# Mutating a minibinder against a Microvenator marinus phosphatase-domain protein

A tryptophan on a β-strand, with a proline just after it and helices nearby, is the landmark of the site examined here. It belongs to a tyrosine specific protein phosphatases domain-containing protein from Microvenator marinus, the target of an 85-residue helical minibinder. All structures and binding outcomes are computed, and none has been tested by experiment.

Target sequence: MTMLNHYMIWPGLIAGEYPGSPNESEVHPKLAFLSQLGVTLYVDLTEPGELKPYTEFLNEFPQAKHRRFPIVDQSVPKDFKIVSDILHAINDEMSEGGTAYVHCWGGVGRTGLVAACWLCQLGQPAESALDTVQALYATTPKVRRIPNSPENEEQRDFVRQWAGLLLT

Starting binder: QSAEKIIEKLKSVAKEKGLEKKSVLMRAFVRWLDSEELRMKLEELNADIEGVVEYLKLLFKAAGKAAKEMKEIYDKIAKELRKLQ

Predicted starting complex, target first:
Amino acid sequence: MTMLNHYMIWPGLIAGEYPGSPNESEVHPKLAFLSQLGVTLYVDLTEPGELKPYTEFLNEFPQAKHRRFPIVDQSVPKDFKIVSDILHAINDEMSEGGTAYVHCWGGVGRTGLVAACWLCQLGQPAESALDTVQALYATTPKVRRIPNSPENEEQRDFVRQWAGLLLT
Amino acid sequence: QSAEKIIEKLKSVAKEKGLEKKSVLMRAFVRWLDSEELRMKLEELNADIEGVVEYLKLLFKAAGKAAKEMKEIYDKIAKELRKLQ
Repeated sequence: MTMLNHYMIWPGLIAGEYPGSPNESEVHPKLAFLSQLGVTLYVDLTEPGELKPYTEFLNEFPQAKHRRFPIVDQSVPKDFKIVSDILHAINDEMSEGGTAYVHCWGGVGRTGLVAACWLCQLGQPAESALDTVQALYATTPKVRRIPNSPENEEQRDFVRQWAGLLLT
Repeated sequence: QSAEKIIEKLKSVAKEKGLEKKSVLMRAFVRWLDSEELRMKLEELNADIEGVVEYLKLLFKAAGKAAKEMKEIYDKIAKELRKLQ
């Protein structure tokens, strides 16, 4: 089993790092591992061209779908509609019995933002959602190198703004 | 402890509480009980009951829109798992 830095937010929703590699021999084991975990939807937060695509290898995993919702690295979504679309895709997949895997490059900044926004949609206040993402992320080895998820205050402020909109 | 016995207890609680007939989140939880992901997590925890209970506590806290309902489900799970010790 090839290790990917990842954590489960809830059954049916997994967050983690980019599951591809510059070394193509490493891609199939990573996708097989995620397939073994039941992943049926890859929610890709990277920009086109940011990283070498892994999507051509998904032909070997016919139960899996790929959808891209680009967010600039180290930044926030351009608007809240992008977040709504991401969360709708996740919730639809779960309702159909599938499992969504949300990733960016590191699985920390943009991924942590989306995870926190999902928890807010379930009714958590922003600070509770942010604390929860940090606690789940902290169960992974990557916390020793990159201590916080989301990675920066702009991303955390975005989550707070998102939560504020849900209250209205 | 045996991963199989832990999974059996979780399924028993899920059936008792009718979780498969509730929200999307609870149905996903029920499906997860048959998953390789759960089995791998139990191996990581060496099927240690208190370790599993603490992991589930974190998980249910994370999803806790209705904190009271989630707490009640978690409390039942923790109680039943501890009977395996």

In the starting model, the binder's second and fourth helices meet the target's Trp10, while its third reaches the target's Phe33, Gln36 and Leu37. Each variant mutates the current lead, the best binder so far, and is compared with it.

## Lys5 to Glu

Lys5 to Glu yields a binder predicted to grip the target about as firmly as the starting design. Neither side chain at this first-helix position makes lasting contact with the target, which probably explains why reversing the charge matters so little. Lys5 stays.

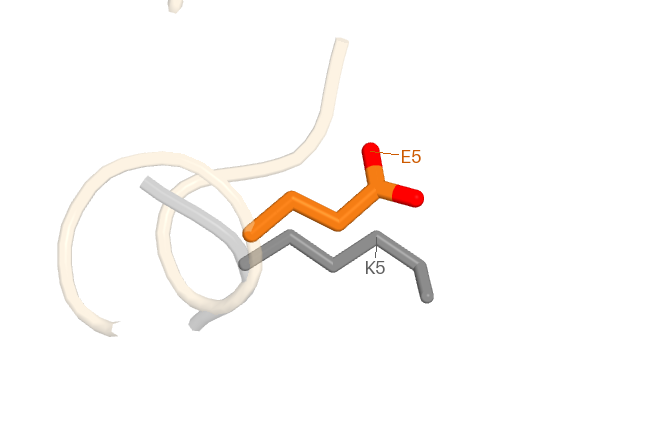
Lys5 to Glu, with the old side chain gray and the new one orange; target residues, blue in these close-ups, are too distant to appear here. Only one of the repeated predictions is pictured each time, with dashes for its possible hydrogen bonds; the text counts only contacts that most of the models share.

## Glu37 to Phe

Given Glu37 to Phe, the variant is expected to surpass the current lead. On the third helix, the glutamate lies against the target's Met8 and Leu37. Phenylalanine keeps both and reaches the target's Ile14, while the binder's Ala28 gains contact with the target's Met94. An aromatic ring plausibly suits this nonpolar patch better than a carboxylate, which is costly to remove from water. The variant becomes the current lead.

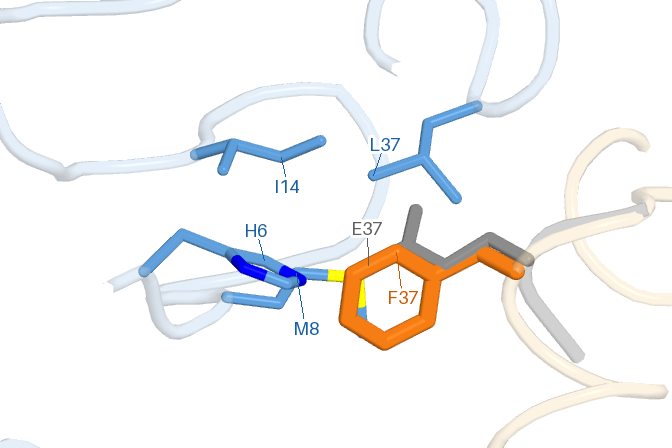
Glu37 to Phe, with the target's His6, Met8, Ile14 and Leu37.

## Arg31 to Thr

Arg31 to Thr lowers predicted affinity. Arginine extends from the second helix to Gly97 in a target loop, whereas threonine makes no persistent contact, presumably because it is too short. Arg31 is retained.

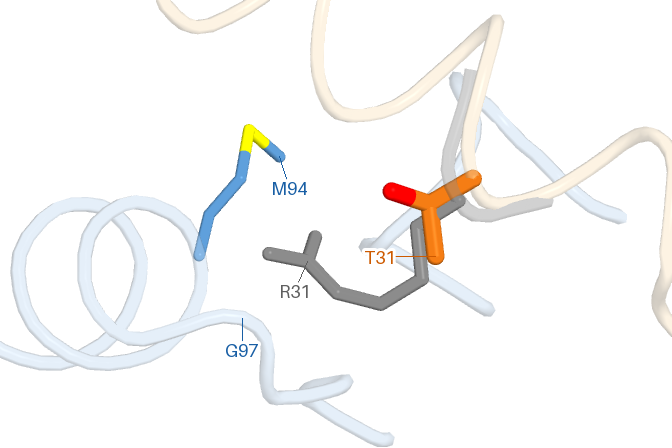
Arg31 to Thr, with the target's Met94 and Gly97.

## Phe37 to Lys

The Phe37 to Lys variant engages the target far less strongly than the current lead in the prediction. Lysine still meets the target's Met8 and Leu37 and hydrogen-bonds to the latter's backbone, but the contact with Ile14 disappears, as does that between the binder's Ala28 and the target's Met94. The hydrogen bond apparently cannot pay for putting a charge on a nonpolar patch. Phe37 stays.

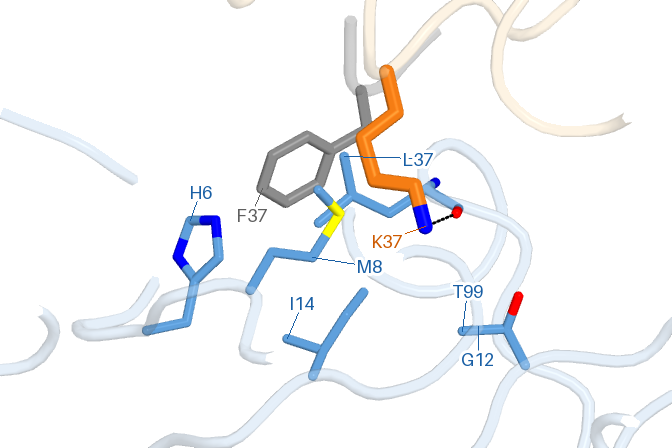
Phe37 to Lys, with target residues including Met8, Ile14 and Leu37.

## Val24 to Ile, Tyr55 to His and Phe60 to Tyr

If Val24 to Ile, Tyr55 to His and Phe60 to Tyr are introduced, predicted binding suffers severely. On the second helix, Ile24 loses valine's contacts with the target's Met94 and Ser95. On the fourth, His55 gives up a marginal contact with the target's Met8, and Tyr60 only grazes Trp10, against which phenylalanine rested.

The binder's Ala28 and Phe29 also lose contacts, although its Met40 gains the target's Gln36. The second helix seems to sit less snugly, but no single mutation can be blamed, and none is kept.

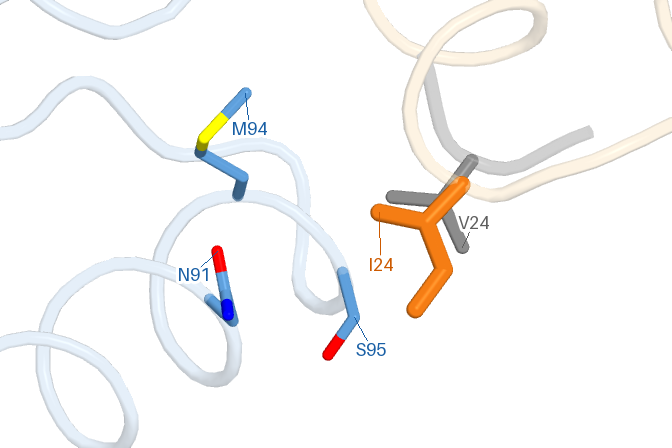
Val24 to Ile, with the target's Asn91, Met94 and Ser95.

## Val24 to Leu, Phe29 to Trp and Leu58 to Trp

With Val24 to Leu, Phe29 to Trp and Leu58 to Trp, modelled engagement wanes sharply. The larger side chains keep their target partners: Leu24 adds Asn91 to Met94 and Ser95, Trp29 covers Trp10 and Pro11, and Trp58, on the fourth helix, meets Leu136. Only the binder's Ala28 loses a contact, with Met94. Crowding is possible, but the contacts do not explain so large a decline. The current lead stands.

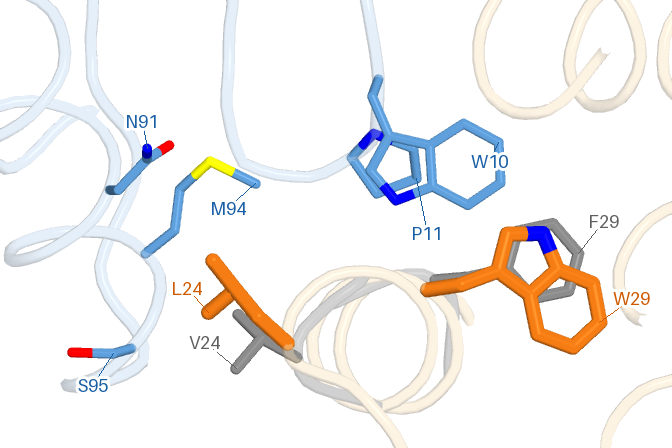
Val24 to Leu and Phe29 to Trp, with the target's Trp10, Pro11, Asn91, Met94 and Ser95.

## Ala66 to Ile

Ala66 to Ile yields a weaker predicted grip. Both residues touch the target's Leu122 from the loop after the fourth helix, so the contacts offer no explanation, though a β-branched side chain may fit this loop poorly. Ala66 remains.

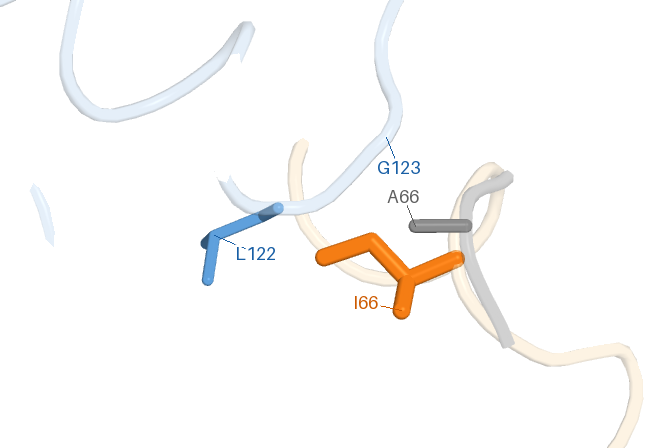
Ala66 to Ile, with the target's Leu122 and Gly123.

## Trp32 to Glu, Leu59 to Val and Phe60 to Val

Given Trp32 to Glu, Leu59 to Val and Phe60 to Val, the variant is expected to fall far short of the current lead. The original residues cover the target's strand region: Trp32 meets Met8 and Pro11, Leu59 meets Met8 and Trp10, and Phe60 meets Trp10. The mutant cannot be placed reliably on the target, so its contacts are unknown. Removing so much nonpolar surface while adding a charge is a likely cause, and the set is discarded.

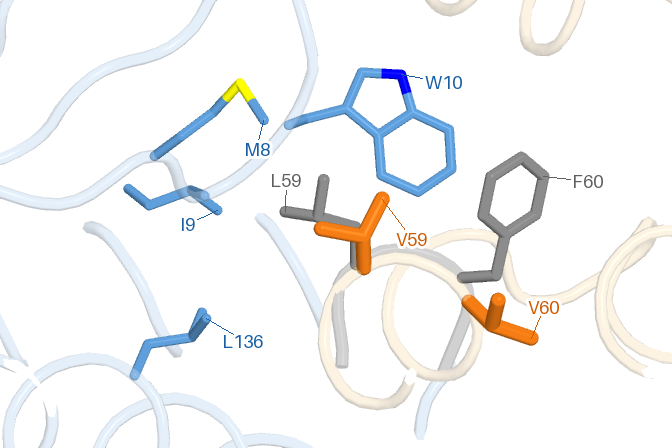
Leu59 to Val and Phe60 to Val, with the target's Met8, Ile9, Trp10 and Leu136.

## Met40 to Glu

Met40 to Glu reduces computed affinity. Methionine, on the third helix, nestles against the target's Phe33 and Leu37, whereas glutamate only skims these and Gln36. This patch, too, appears to prefer a nonpolar partner. Met40 stays.

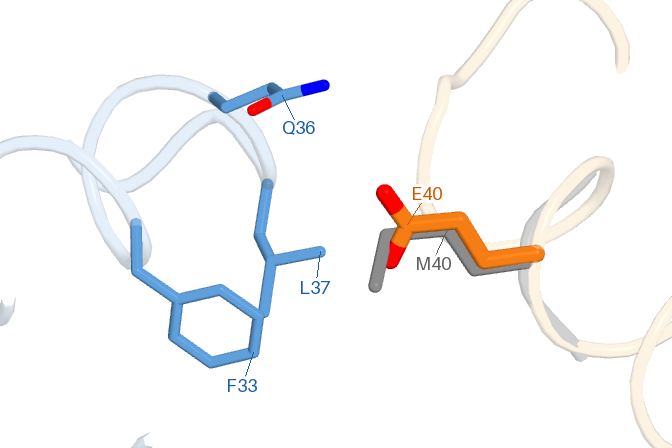
Met40 to Glu, with the target's Phe33, Gln36 and Leu37.

## Leu25 to Ile, Phe29 to Ile and Leu58 to Val

The variant carrying Leu25 to Ile, Phe29 to Ile and Leu58 to Val is predicted to engage much less strongly. Ile25 preserves leucine's backbone hydrogen bond to the target's Trp10 and its contacts with Trp10, Trp118 and Leu122, and Val58 still meets Leu136. Ile29, however, keeps Trp10 but loses Pro11. The binder's Val24 and Ala28 both leave the target's Met94, while its Ala62 gains Trp10.

All the new residues are β-branched and may fit these helices less well, though their effects cannot be separated. None is adopted.

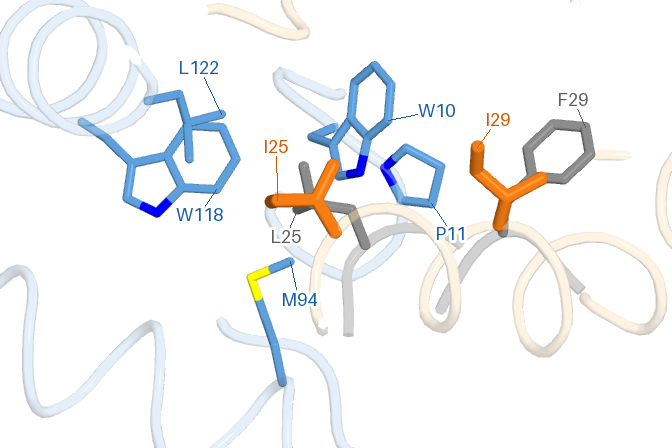
Leu25 to Ile and Phe29 to Ile, with the target's Trp10, Pro11, Met94, Trp118 and Leu122.

## Leu58 to Met, Phe60 to Asn and Lys61 to His

If Leu58 to Met, Phe60 to Asn and Lys61 to His are introduced, the predicted result is a large impairment. Met58 adds the target's Thr139 to Leu136, and His61 brushes Gln124 as lysine did, though no longer Thr132. Asn60 loses Trp10 altogether. So does the binder's Phe29, and its Val24 and Ala28 part from the target's Met94. Uncovering the tryptophan is a plausible but unisolated cause. The current lead is unchanged.

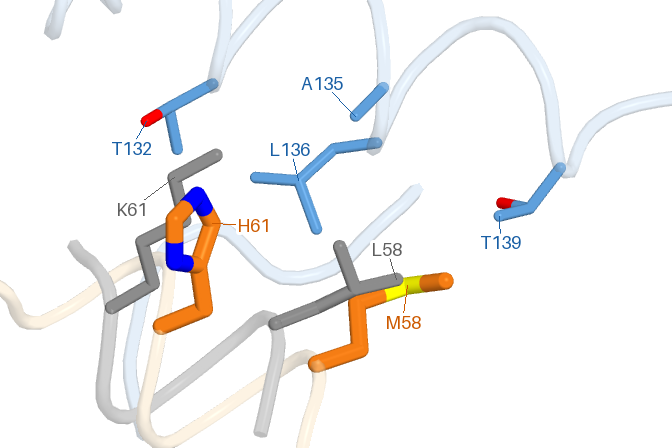
Leu58 to Met and Lys61 to His, with the target's Thr132, Ala135, Leu136 and Thr139.

## Ala3 to Gln, Ala63 to Gly and Met70 to Phe

With Ala3 to Gln, Ala63 to Gly and Met70 to Phe, modelled engagement intensifies. Position 3 stays clear of the target. Gly63, ending the fourth helix, gives up alanine's contact with the target's Trp10 and lightly touches Leu122. From the fifth helix, Phe70 now reaches Trp10, where methionine had no stable contact.

The binder's Leu25 also gains the target's Met94, and a backbone hydrogen bond from its Lys65 to the target's Leu122 replaces one from its Ala62 to Gln124. Glycine may make room for the ring, but the credit belongs to the set, which is carried forward as the current lead.

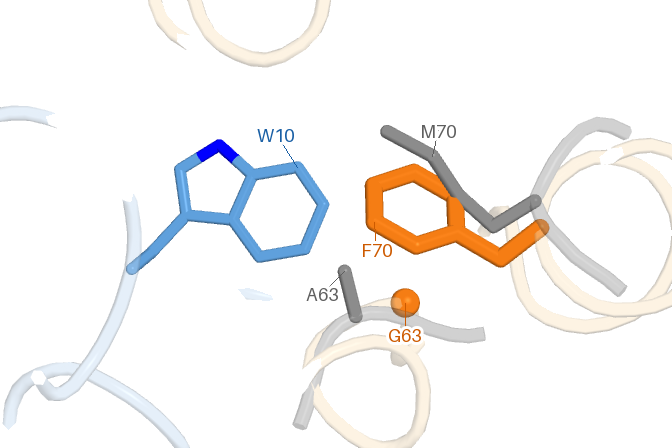
Ala63 to Gly and Met70 to Phe, with the target's Trp10.

## Ala62 to Leu, Gly64 to Pro and Phe70 to Leu

Ala62 to Leu, Gly64 to Pro and Phe70 to Leu yield a far looser predicted grip. Leu62 presses on the target's Trp10 more than alanine did and bonds to Gln124 through its backbone, but Leu70 only grazes Trp10. In the loop, Pro64 loses glycine's faint contacts with the target's Leu122 and Gly123, and the binder's Lys65 loses its hydrogen bond to Leu122. A stiffened loop and the missing ring could both contribute. The mutations are dropped.

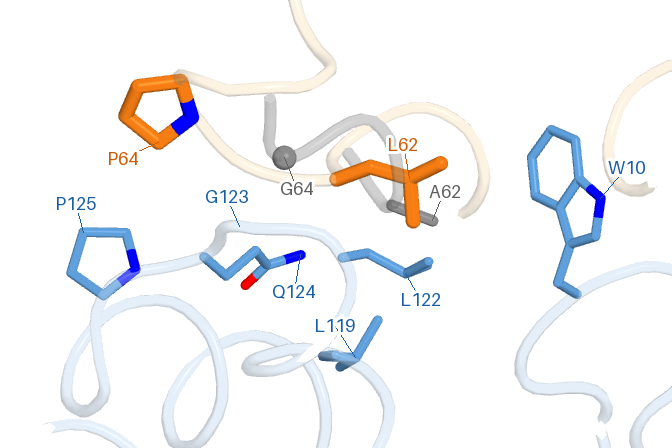
Ala62 to Leu and Gly64 to Pro, with target residues including Trp10, Leu122, Gly123 and Gln124.

## Leu25 to Met

Given Leu25 to Met, the variant is expected to roughly equal the current lead. Methionine loses the target's Met94 but keeps Trp10, Trp118 and Leu122, along with the backbone hydrogen bond to Trp10. A flexible nonpolar chain apparently fills this space about as well. Leu25 is retained.

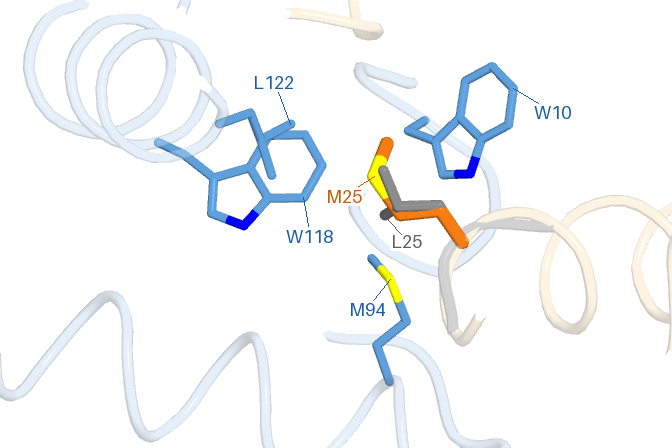
Leu25 to Met, with the target's Trp10, Met94, Trp118 and Leu122.

## Phe37 to Glu, Phe70 to Met and Ile77 to Leu

Phe37 to Glu, Phe70 to Met and Ile77 to Leu together lower predicted affinity. Glu37 loses the target's Ile14, Met70 maintains contact with Trp10, and position 77 remains away from the interface. The binder's Leu25 leaves the target's Met94, and its Lys65 leaves Leu122 and Gly123. The earlier comparison of Glu37 and Phe37 suggests that this reversal accounts for at least part of the decline. The current lead stands.

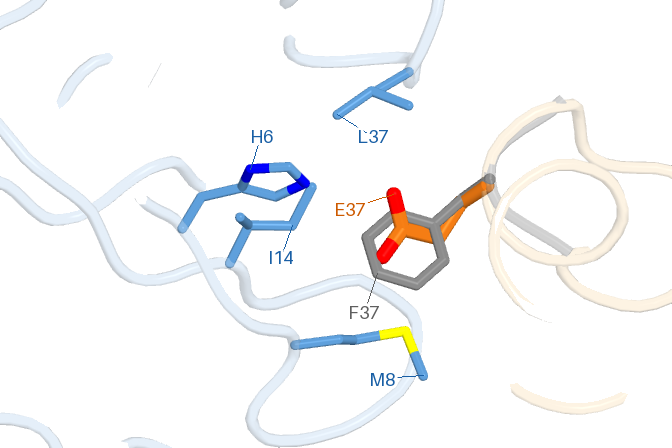
Phe37 to Glu, with the target's His6, Met8, Ile14 and Leu37.

## The resulting design and the target's preferences

The best design carries Ala3 to Gln, Glu37 to Phe, Ala63 to Gly and Met70 to Phe. It is predicted to bind far better than the starting design, with a confidently modelled interface.

Final binder: QSQEKIIEKLKSVAKEKGLEKKSVLMRAFVRWLDSEFLRMKLEELNADIEGVVEYLKLLFKAGGKAAKEFKEIYDKIAKELRKLQ

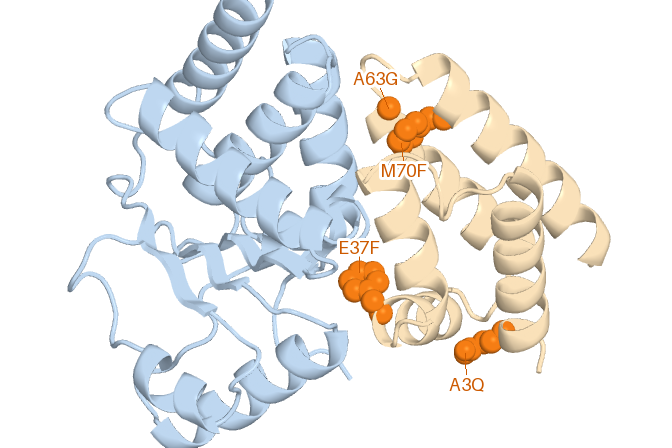
The final complex, with the target pale blue, the binder pale orange and the side chains that differ from the start as orange spheres.

The predictions favor a nonpolar enclosure for the target's Trp10, formed by the binder's Leu25, Met26, Phe29, Leu59, Phe60 and Phe70, with Trp32 covering the neighboring Met8 and Pro11. Leucine or methionine serves at position 25. Support for the other residues is less direct, since they are either untested or changed only in groups.

Single mutations give the clearest predicted preferences: phenylalanine at binder position 37 for the target's Met8, Ile14 and Leu37, nonpolar methionine at 40 for Phe33 and Leu37, long arginine at 31 for Gly97, and small alanine at 66 beside Leu122. The models argue against charges at 37 and 40 and, more tentatively, against replacing Phe29 or Phe60, enlarging Val24, or stiffening the glycine-containing loop that bonds to the target's Leu122.